Target, a putative restriction endonuclease domain-containing protein from Sphingomonas: MTAAGNISQLRQTPVRFSAAEFMELTQHPPIVDWPGKIELVEGEIVRMAPANVRHWNAQRLAFLRLQSVFADLGTGWIVGQEPTVRLAPDTIREPDVAVLCNPDMAATLFDRAALFLAVEVADTSLAIDLGVKRLDYATALVAHYWVIDLNGRCIHVMSDPQSQDYMTRTIVRFGESIAVPGTDGTIVTD

Starting antibody Fv and first parent sequence, numbered sequentially along each chain: VH: EVQLVQSGAEVKKPGSSVKVSCKASGGIFRRYDISWVRQAPGQGLEWMGGIILINDATNYAQKFQGRVTITADESTSTAYMELSSLRSEDTAVYYCARGIDYLIGFDSWGQGTLVTVSS VL: NFMLTQPHSVSESPGKTVTISCTRSSGSKGRLYVYWYQQRPGSAPTTVIYRKNERPSGVPDRFSGSIDSSSNSASLTISGLKTEDEADYYCQSVSAIDNALVFGGGTKLTVL

Computed backbone of the complex, before any changes:
């Protein structure tokens, strides 16, 4: 057994990118012109479908409600949409909504250490959002992960990342209160 | 103690379709995901696709996209896999498998259903 | 988008320890999620390890799993080997891009 294998086999292996290479590539055509999000997943560049109106509006409302809760907490908390966050040396994600704690605002991209809550809105992407993407955020030790399930009309609330997964998982239906971590506040989705 | 009981063996002609059932008992049906995995004679395991039962979200292996349909009926706690446009190379044992991890892996398996495609 | 490579066969004597490797193909240094399944001849598979090293109820603690991220591999270790452990063993992981599940080719364990 060899780690590298046969030389001719290596020449047929897909090229994988680092986070630094990815950030450079995204500034140039054609990638800079692509609609929707692009991410780096274990070195492979992945293009996300552009958001439809339903997804866009759910994301907008999630952002506004979280912003309202964090607005009074003072320094260090930033709520944003689609920040570029490095989760691992070869994995970059753009969560639909994020709550960042003490981020480096001078950096080119955010680091996982600043990502306190990641929120994904799922219309057609639920299997990935609950599956491998959940594992990415948990492995990066992102304290809180929410998936807003538009078709199921519920929110999957995950926390306590350990051993590459979240140890606490609950489901909150639309119309019910969700406690906002790090605060005394709640939000309600409808 | 989850039990997955599949429908019986089937013999099919090329070009036809087959629908295999997987009845789950034990636990709350909607908490799980169900995948379908096949094994051709003398060969290894091959994932075909699966369904997350909380909202019926499906994910299919690229090889089977367009030929496989996975569904579930909560009232009977039964998942189904339908494979269309059958060929002789689709002869295999078809397993359902249950996961609790949103299509990452399996903790329980059905007994298997032999599907034979021959003219 | 990757393959999982296992040895075709391994053998060992009763009472000894055997390790079955599962190596993900080229390039990635990310995390590796691996499940292990046992399939006795003529039978459906059963799960022996899920995730890293968790065992379903009823699986003896002599079955253990490990991940070696530096070599992009996982291992199933069976200590105190018994004749009833003769089976095919499959590793399985998941594609980080599309959530497709990928099996290794299987390893036949013989206990002699």
């Amino acid at each position: 057994m060899t780690a590298a294998g046969n030389i001719s086999q290596l020449r047929q292996t897909p090229v994988r990118f680092s986070a630094a290479e990815f950030m450079e590539l995204t500034q140039h055509p054609p990638i800079v012109d692509w609609p929707g999000k692009i991410e780096l997943v274990e070195g492979e560049i992945v293009r996300m479908a552009p958001a439809n109106v339903r997804h866009w509006n759910a994301q907008r409302l999630a952002f506004l409600r979280l912003q309202s809760v964090f607005a009074d907490l003072g320094t260090g908390w930033i709520v944003g949409q689609e920040p570029t966050v490095r989760l691992a040396p070869d994995t970059i994600r753009e969560p639909d909504v994020a709550v960042l704690c003490n981020p480096d605002m001078a950096a080119t991209l955010f680091d996982r250490a600043a990502l306190f809550l990641a929120v994904e809105v799922a219309d057609t992407s639920l299997a990935i959002d609950l599956g491998v993407k959940r594992l990415d955020y948990a492995t990066a030790l992102v304290a809180h992960y929410w998936v807003i399930d538009l078709n199921g009309r519920c929110i999957h609330v995950m926390s306590d990342p350990q051993s590459q997964d979240y140890m606490t998982r609950t489901i909150v239906r639309f119309g019910e209160s969700i406690a906002v971590p790090g605060t005394d506040g709640t939000i309600v989705t409808d | 103690e989850v039990q997955l009981v599949q429908s019986g063996a089937e013999v099919k002609k090329p070009g036809s379709s087959v629908k295999v059932s997987c009845k789950a008992s034990g636990g709350i049906f909607r908490r799980y995901d169900i995948s379908w995995v096949r094994q051709a004679p003398g060969q290894g395991l091959e994932w075909m696709g699966g369904i997350i039962l909380i909202n019926d979200a499906t994910n299919y292996a690229q090889k089977f996209q367009g030929r496989v349909t996975i569904t579930a009926d909560e009232s009977t706690s039964t998942a189904y896999m339908e494979l269309s446009s059958l060929r002789s190379e689709d002869t295999a044992v078809y397993y359902c498998a249950r996961g609790i991890d949103y299509l990452i892996g399996f903790d329980s398996w059905g007994q298997g259903t032999l599907v034979t495609v021959s003219s | 988008n990757f393959m999982l490579t296992q040895p075709h066969s391994v053998s060992e004597s009763p009472g000894k320890t055997v390790t079955i490797s599962c190596t993900r193909s080229s390039g990635s240094k990310g995390r590796l999620y691996v499940y292990w399944y046992q399939q006795r001849p003529g039978s459906a598979p059963t799960t022996v390890i899920y995730r890293k090293n968790e065992r379903p109820s009823g699986v003896p603690d002599r079955f253990s799993g490990s991940i070696d991220s530096s070599s992009n591999s996982a291992s199933l270790t069976i200590s105190g080997l018994k004749t009833e452990d003769e089976a095919d063993y499959y590793c399985q992981s998941v594609s980080a891009i599309d959530n497709a599940l990928v099996f290794g080719g299987g390893t036949k364990l013989t206990v002699l």

All structures and outcomes here are computed predictions, and none is measured in a lab.

## Candidate 1

Q: Light N99 rests against target V132 and hydrogen-bonds to its backbone. Is predicted binding gained or reduced with light N99Y?

A: Greatly reduced. No reliable complex emerges. The bulky ring probably cannot reproduce the small amide's close approach to the backbone.

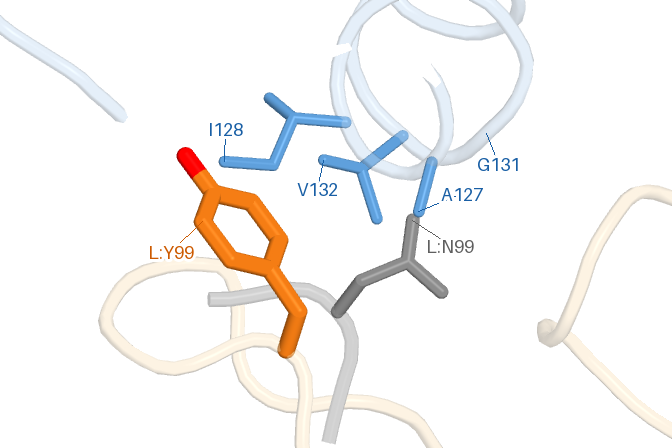
Light N99Y, with the old side chain gray, the new one orange, and target A127, I128, G131 and V132 blue. Dashes in these pictures mark polar contacts in a single prediction; the discussion ignores those that don't recur across predictions.

## Candidate 2

Q: Light N99F replaces the same amide at target V132 with a nonpolar ring. Might this candidate be expected to bind more poorly?

A: Yes, far more poorly. Its placement is uncertain. Phenylalanine has no hydrogen-bonding group, and both aromatic swaps suggest limited room here.

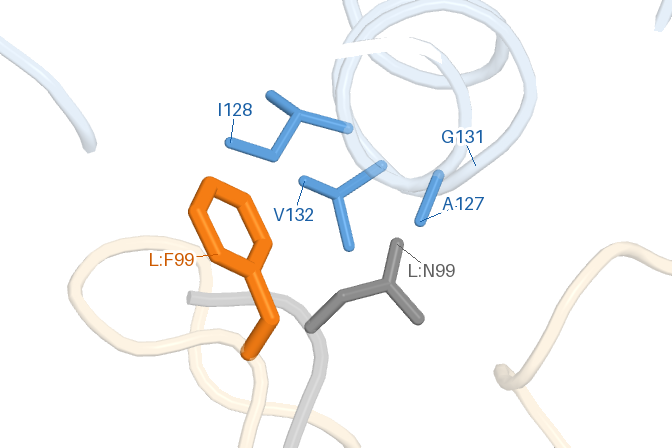
Light N99F with target A127, I128, G131 and V132.

## Candidate 3

Q: Heavy I54 grazes target H156. Light R31 forms salt bridges with target E42 and D136, lies against L135 and T139, and hydrogen-bonds to T139. Briefly: heavy I54W plus light R31H, and predicted binding?

A: They impair it severely, leaving no dependable pose. Histidine, shorter and mostly neutral, probably gives up the salt bridges, though the large tryptophan could also contribute.

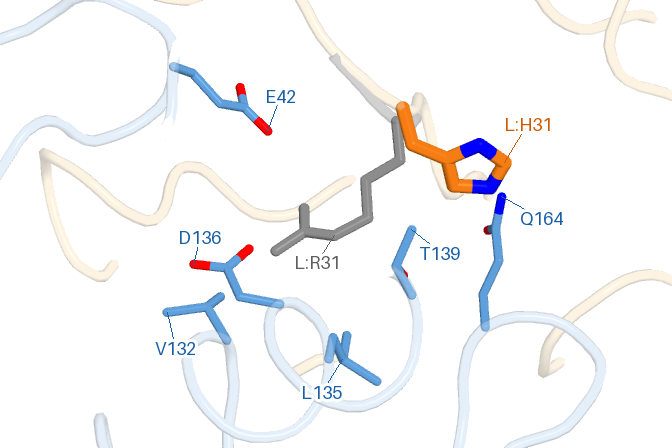
Light R31H, overlaid on the parent pose, with target E42, L135, D136 and T139.

## Candidate 4

Q: Heavy D101 forms salt bridges with target R134 and R169 near the like-charged D165, and its backbone hydrogen-bonds to R134. Sort heavy D101S by prediction: stronger binder, weaker binder, or no change?

A: Much weaker binder. The modelled complex is unreliable. Pairing with the arginines, which needs a charge serine lacks, apparently outweighs any repulsion from target D165.

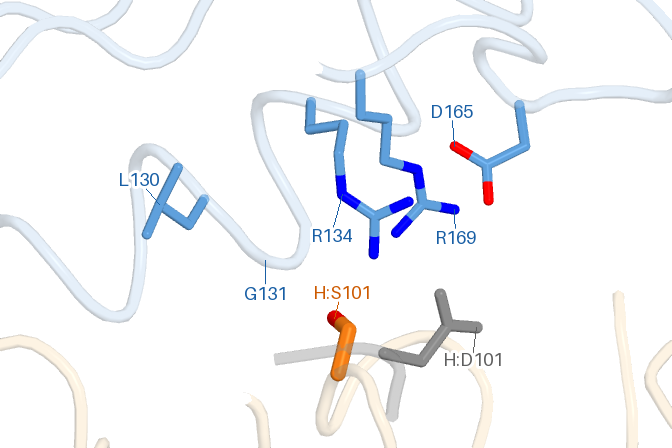
Heavy D101S, overlaid on the parent pose, with target R134, D165 and R169.

## Candidate 5

Q: Heavy Y102 leans on target L130, while light S95 only brushes target V132. Is modelled binding gained or reduced with heavy Y102R and light S95G?

A: Sharply reduced. No new contacts can be trusted. Arginine may be repelled by target R134 and R169, and glycine may loosen light CDR3, but their effects cannot be separated.

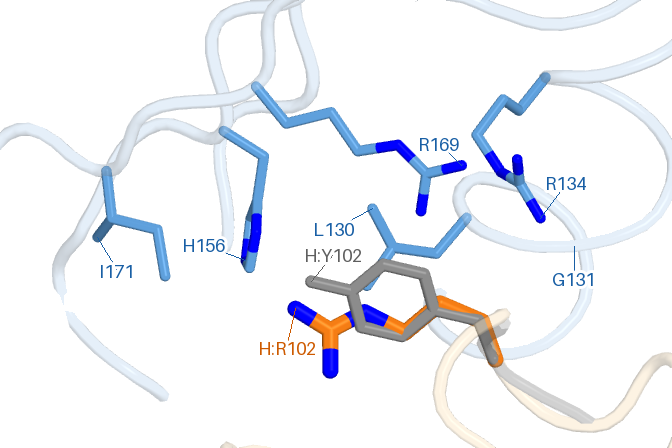
Heavy Y102R, overlaid on the parent pose, with target L130, R134 and R169.

## Candidate 6

Q: Heavy Y102M changes only the tyrosine touching target L130. Might poorer binding be expected?

A: Yes, much poorer. The antibody finds no convincing position. Methionine is hydrophobic but flexible, so the rigid ring's shape probably matters.

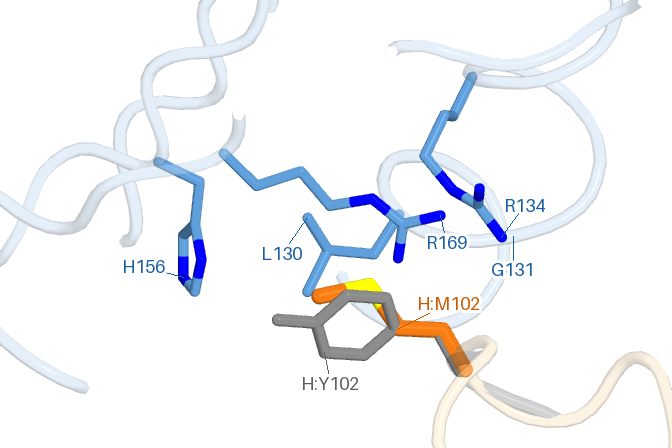
Heavy Y102M, overlaid on the parent pose, with target L130, R134 and H156.

## Candidate 7

Q: Heavy N55 touches target L126 and hydrogen-bonds to D149. Light Y33 sits against target L135 and Q164, hydrogen-bonding to T139 and the L135 backbone. Briefly: heavy N55L plus light Y33L, and computed binding?

A: They impair it greatly, and the pose is uncertain. Neither leucine side chain can hydrogen-bond, so either swap, or both, could be responsible.

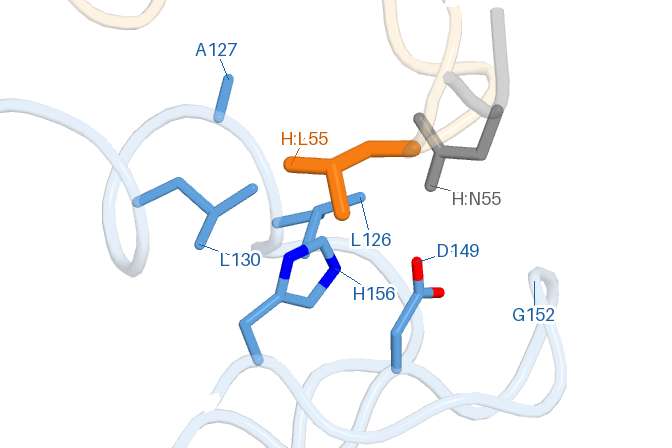
Heavy N55L, overlaid on the parent pose, with target L126, D149 and G152.

## Candidate 8

Q: Light R31V replaces the arginine paired with target E42 and D136. Is the prediction a stronger binder, a weaker binder, or no change?

A: A far weaker binder, with no trustworthy arrangement. This lone swap suggests that the acidic patch needs arginine's reach and charge, both missing from valine.

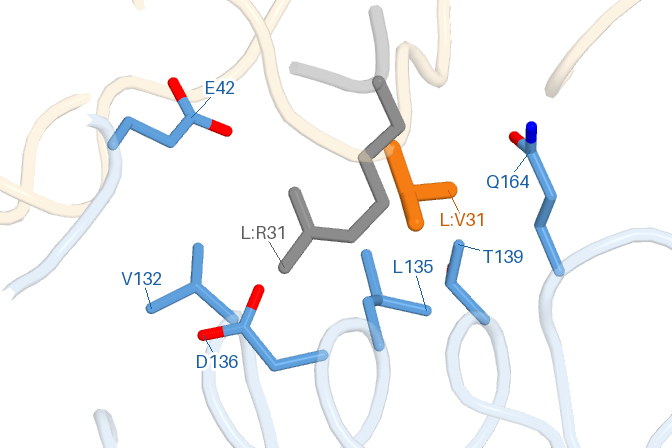
Light R31V, overlaid on the parent pose, with target E42, L135, D136 and T139.

## Candidate 9

Q: Light Y33 contacts target L135, T139 and Q164, and light A96 abuts target E42. Is predicted binding gained or reduced with light Y33D and light A96K?

A: Heavily reduced. The new interface cannot be modelled reliably. Lysine could in principle pair with target E42, but its bulk, or losing the tyrosine ring, may cost more.

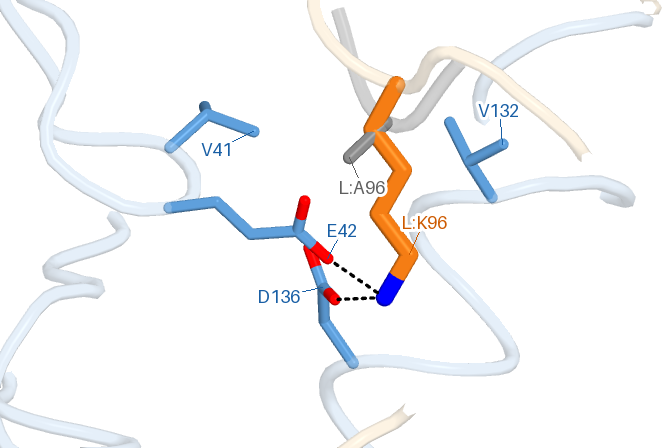
Light A96K with target V41, E42, V132 and D136.

## Candidate 10

Q: Light R51 forms a salt bridge with target D165 but lies near the positive R134 and R169. Light V94 nestles against target V132. Might light R51A with light V94Y be expected to bind more poorly?

A: Yes, by a wide margin. No credible pose results. Tyrosine may crowd target V132, while alanine removes attraction along with repulsion. Neither swap can be singled out.

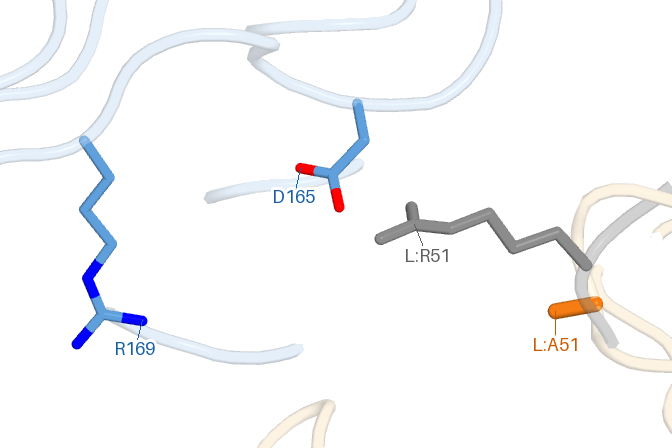
Light R51A with target D165 and R169.

## Candidate 11

Q: Heavy N55 lies against target L126 and hydrogen-bonds to D149. Briefly: heavy N55S and predicted binding?

A: It improves greatly, and this becomes the parent sequence. Serine keeps the bond to target D149 and adds one to the G152 backbone. Heavy N59 now touches target A127, light Y33 hydrogen-bonds to target D165, and light R51 is no longer close to target R134. The shorter polar side chain may let the whole antibody settle better.

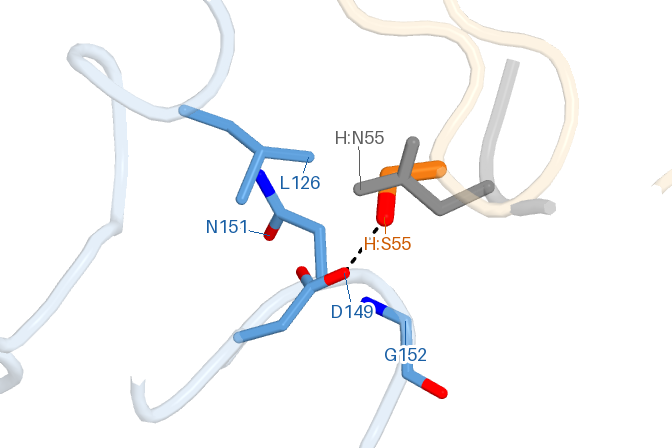
Heavy N55S with target L126, D149, N151 and G152.

## Candidate 12

Q: Light K29 makes only glancing contact with target D90. Sort light K29I by prediction: stronger binder, weaker binder, or no change?

A: Stronger binder, so the swap is kept. Isoleucine has no consistent target contact. However, light R31 now lies against target E42, forms a salt bridge with D90 and hydrogen-bonds to T91. Both light R31 and heavy I104 lose their packing against target L135. The benefit is probably indirect, through a reshaped light CDR1.

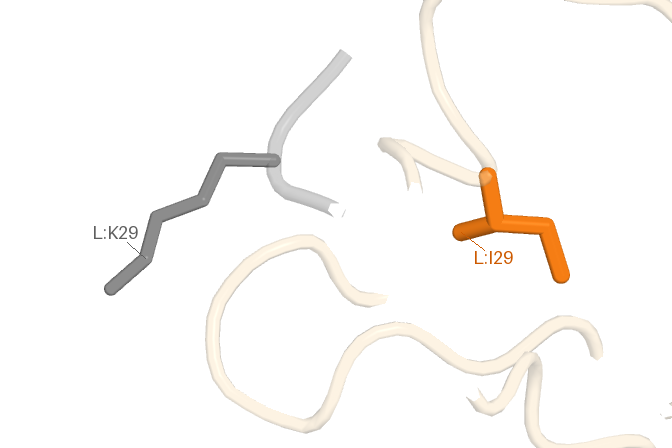
Light K29I, with the old binder overlaid on the new pose and no target residue near enough to draw.

## Candidate 13

Q: Light L32 rests on target V132 and L135, while light K52 touches and hydrogen-bonds to target Q164. Is computed binding gained or reduced with light L32H and light K52N?

A: Gained, and both swaps join the parent sequence. Histidine contacts and hydrogen-bonds to target E42, and asparagine retains a bond to Q164. The light S28 backbone also bonds to target E42, while light G30 takes over from light R31 in making a backbone bond to target Q164. The richer polar network may explain the gain, though neither swap is tested alone.

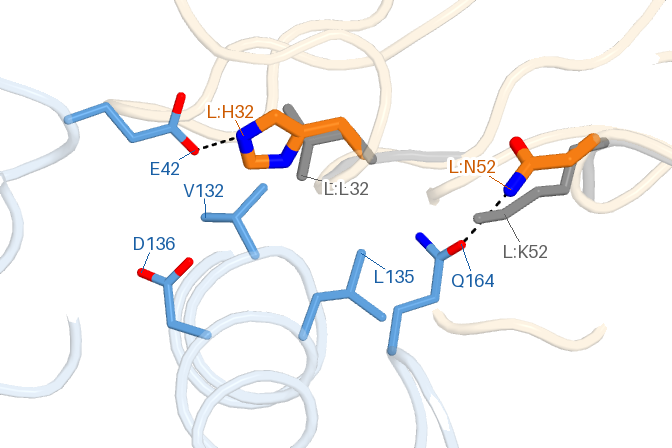
Light L32H and light K52N with target E42, V132, L135 and Q164.

## Candidate 14

Q: Heavy S55 hydrogen-bonds to target D149. Might heavy S55D be expected to bind more poorly?

A: Yes, poorer binding is expected, and serine stays. Aspartate presses against target D149 and N151, and heavy D101 loses its backbone bond to target R134. Trading a hydrogen bond for neighbouring negative charges is the likely cost.

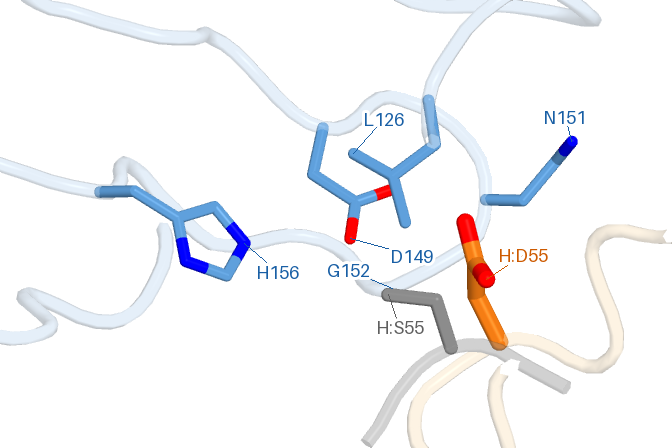
Heavy S55D with target L126, D149, N151 and G152.

## Candidate 15

Q: Heavy Y102 still rests on target L130. Briefly: heavy Y102T and modelled binding?

A: It impairs it, so tyrosine stays. Threonine touches target L130 and hydrogen-bonds to R134 and R169. Light R51 is no longer near target R169, but heavy D101 loses its salt bridge to that residue. The new bonds apparently do not repay the lost bridge and ring.

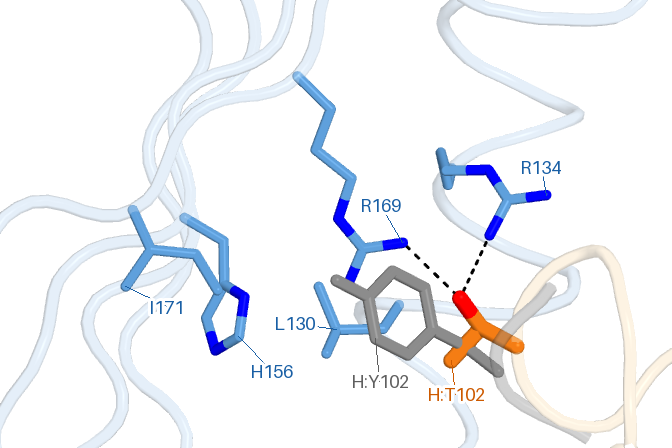
Heavy Y102T with target L130, R134 and R169.

## What the predictions favor

The best design is candidate 13, carrying heavy N55S and light K29I, L32H and K52N. It is predicted to bind far better than the start.

Its sequence: VH: EVQLVQSGAEVKKPGSSVKVSCKASGGIFRRYDISWVRQAPGQGLEWMGGIILISDATNYAQKFQGRVTITADESTSTAYMELSSLRSEDTAVYYCARGIDYLIGFDSWGQGTLVTVSS VL: NFMLTQPHSVSESPGKTVTISCTRSSGSIGRHYVYWYQQRPGSAPTTVIYRNNERPSGVPDRFSGSIDSSSNSASLTISGLKTEDEADYYCQSVSAIDNALVFGGGTKLTVL

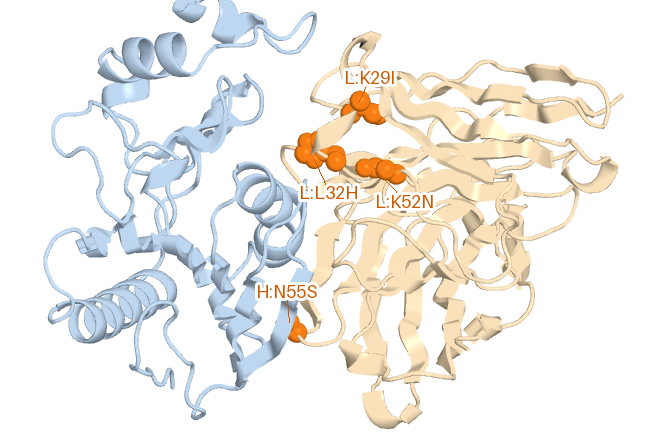
The final complex, with the target pale blue, the binder pale orange and side chains that differ from the start as orange spheres.

The predictions favor matched charges: aspartate at heavy 101 beside target R134 and R169, and arginine at light 31 reaching target E42 and D90. They also favor compact hydrogen-bond donors, with serine at heavy 55 facing target D149 and asparagine at light 99 meeting the target V132 backbone.

For packing, tyrosine is the best residue tried at heavy 102, against target L130. Tyrosine at light 33, small side chains at light 94 and 96, and the polar light H32 and N52 look suitable, although that evidence comes from paired swaps. Isoleucine at light 29 seems to help indirectly.

The predictions argue against aromatic bulk at light 99, an acid at heavy 55, removing the ring at heavy 102, and neutralizing heavy 101 or light 31.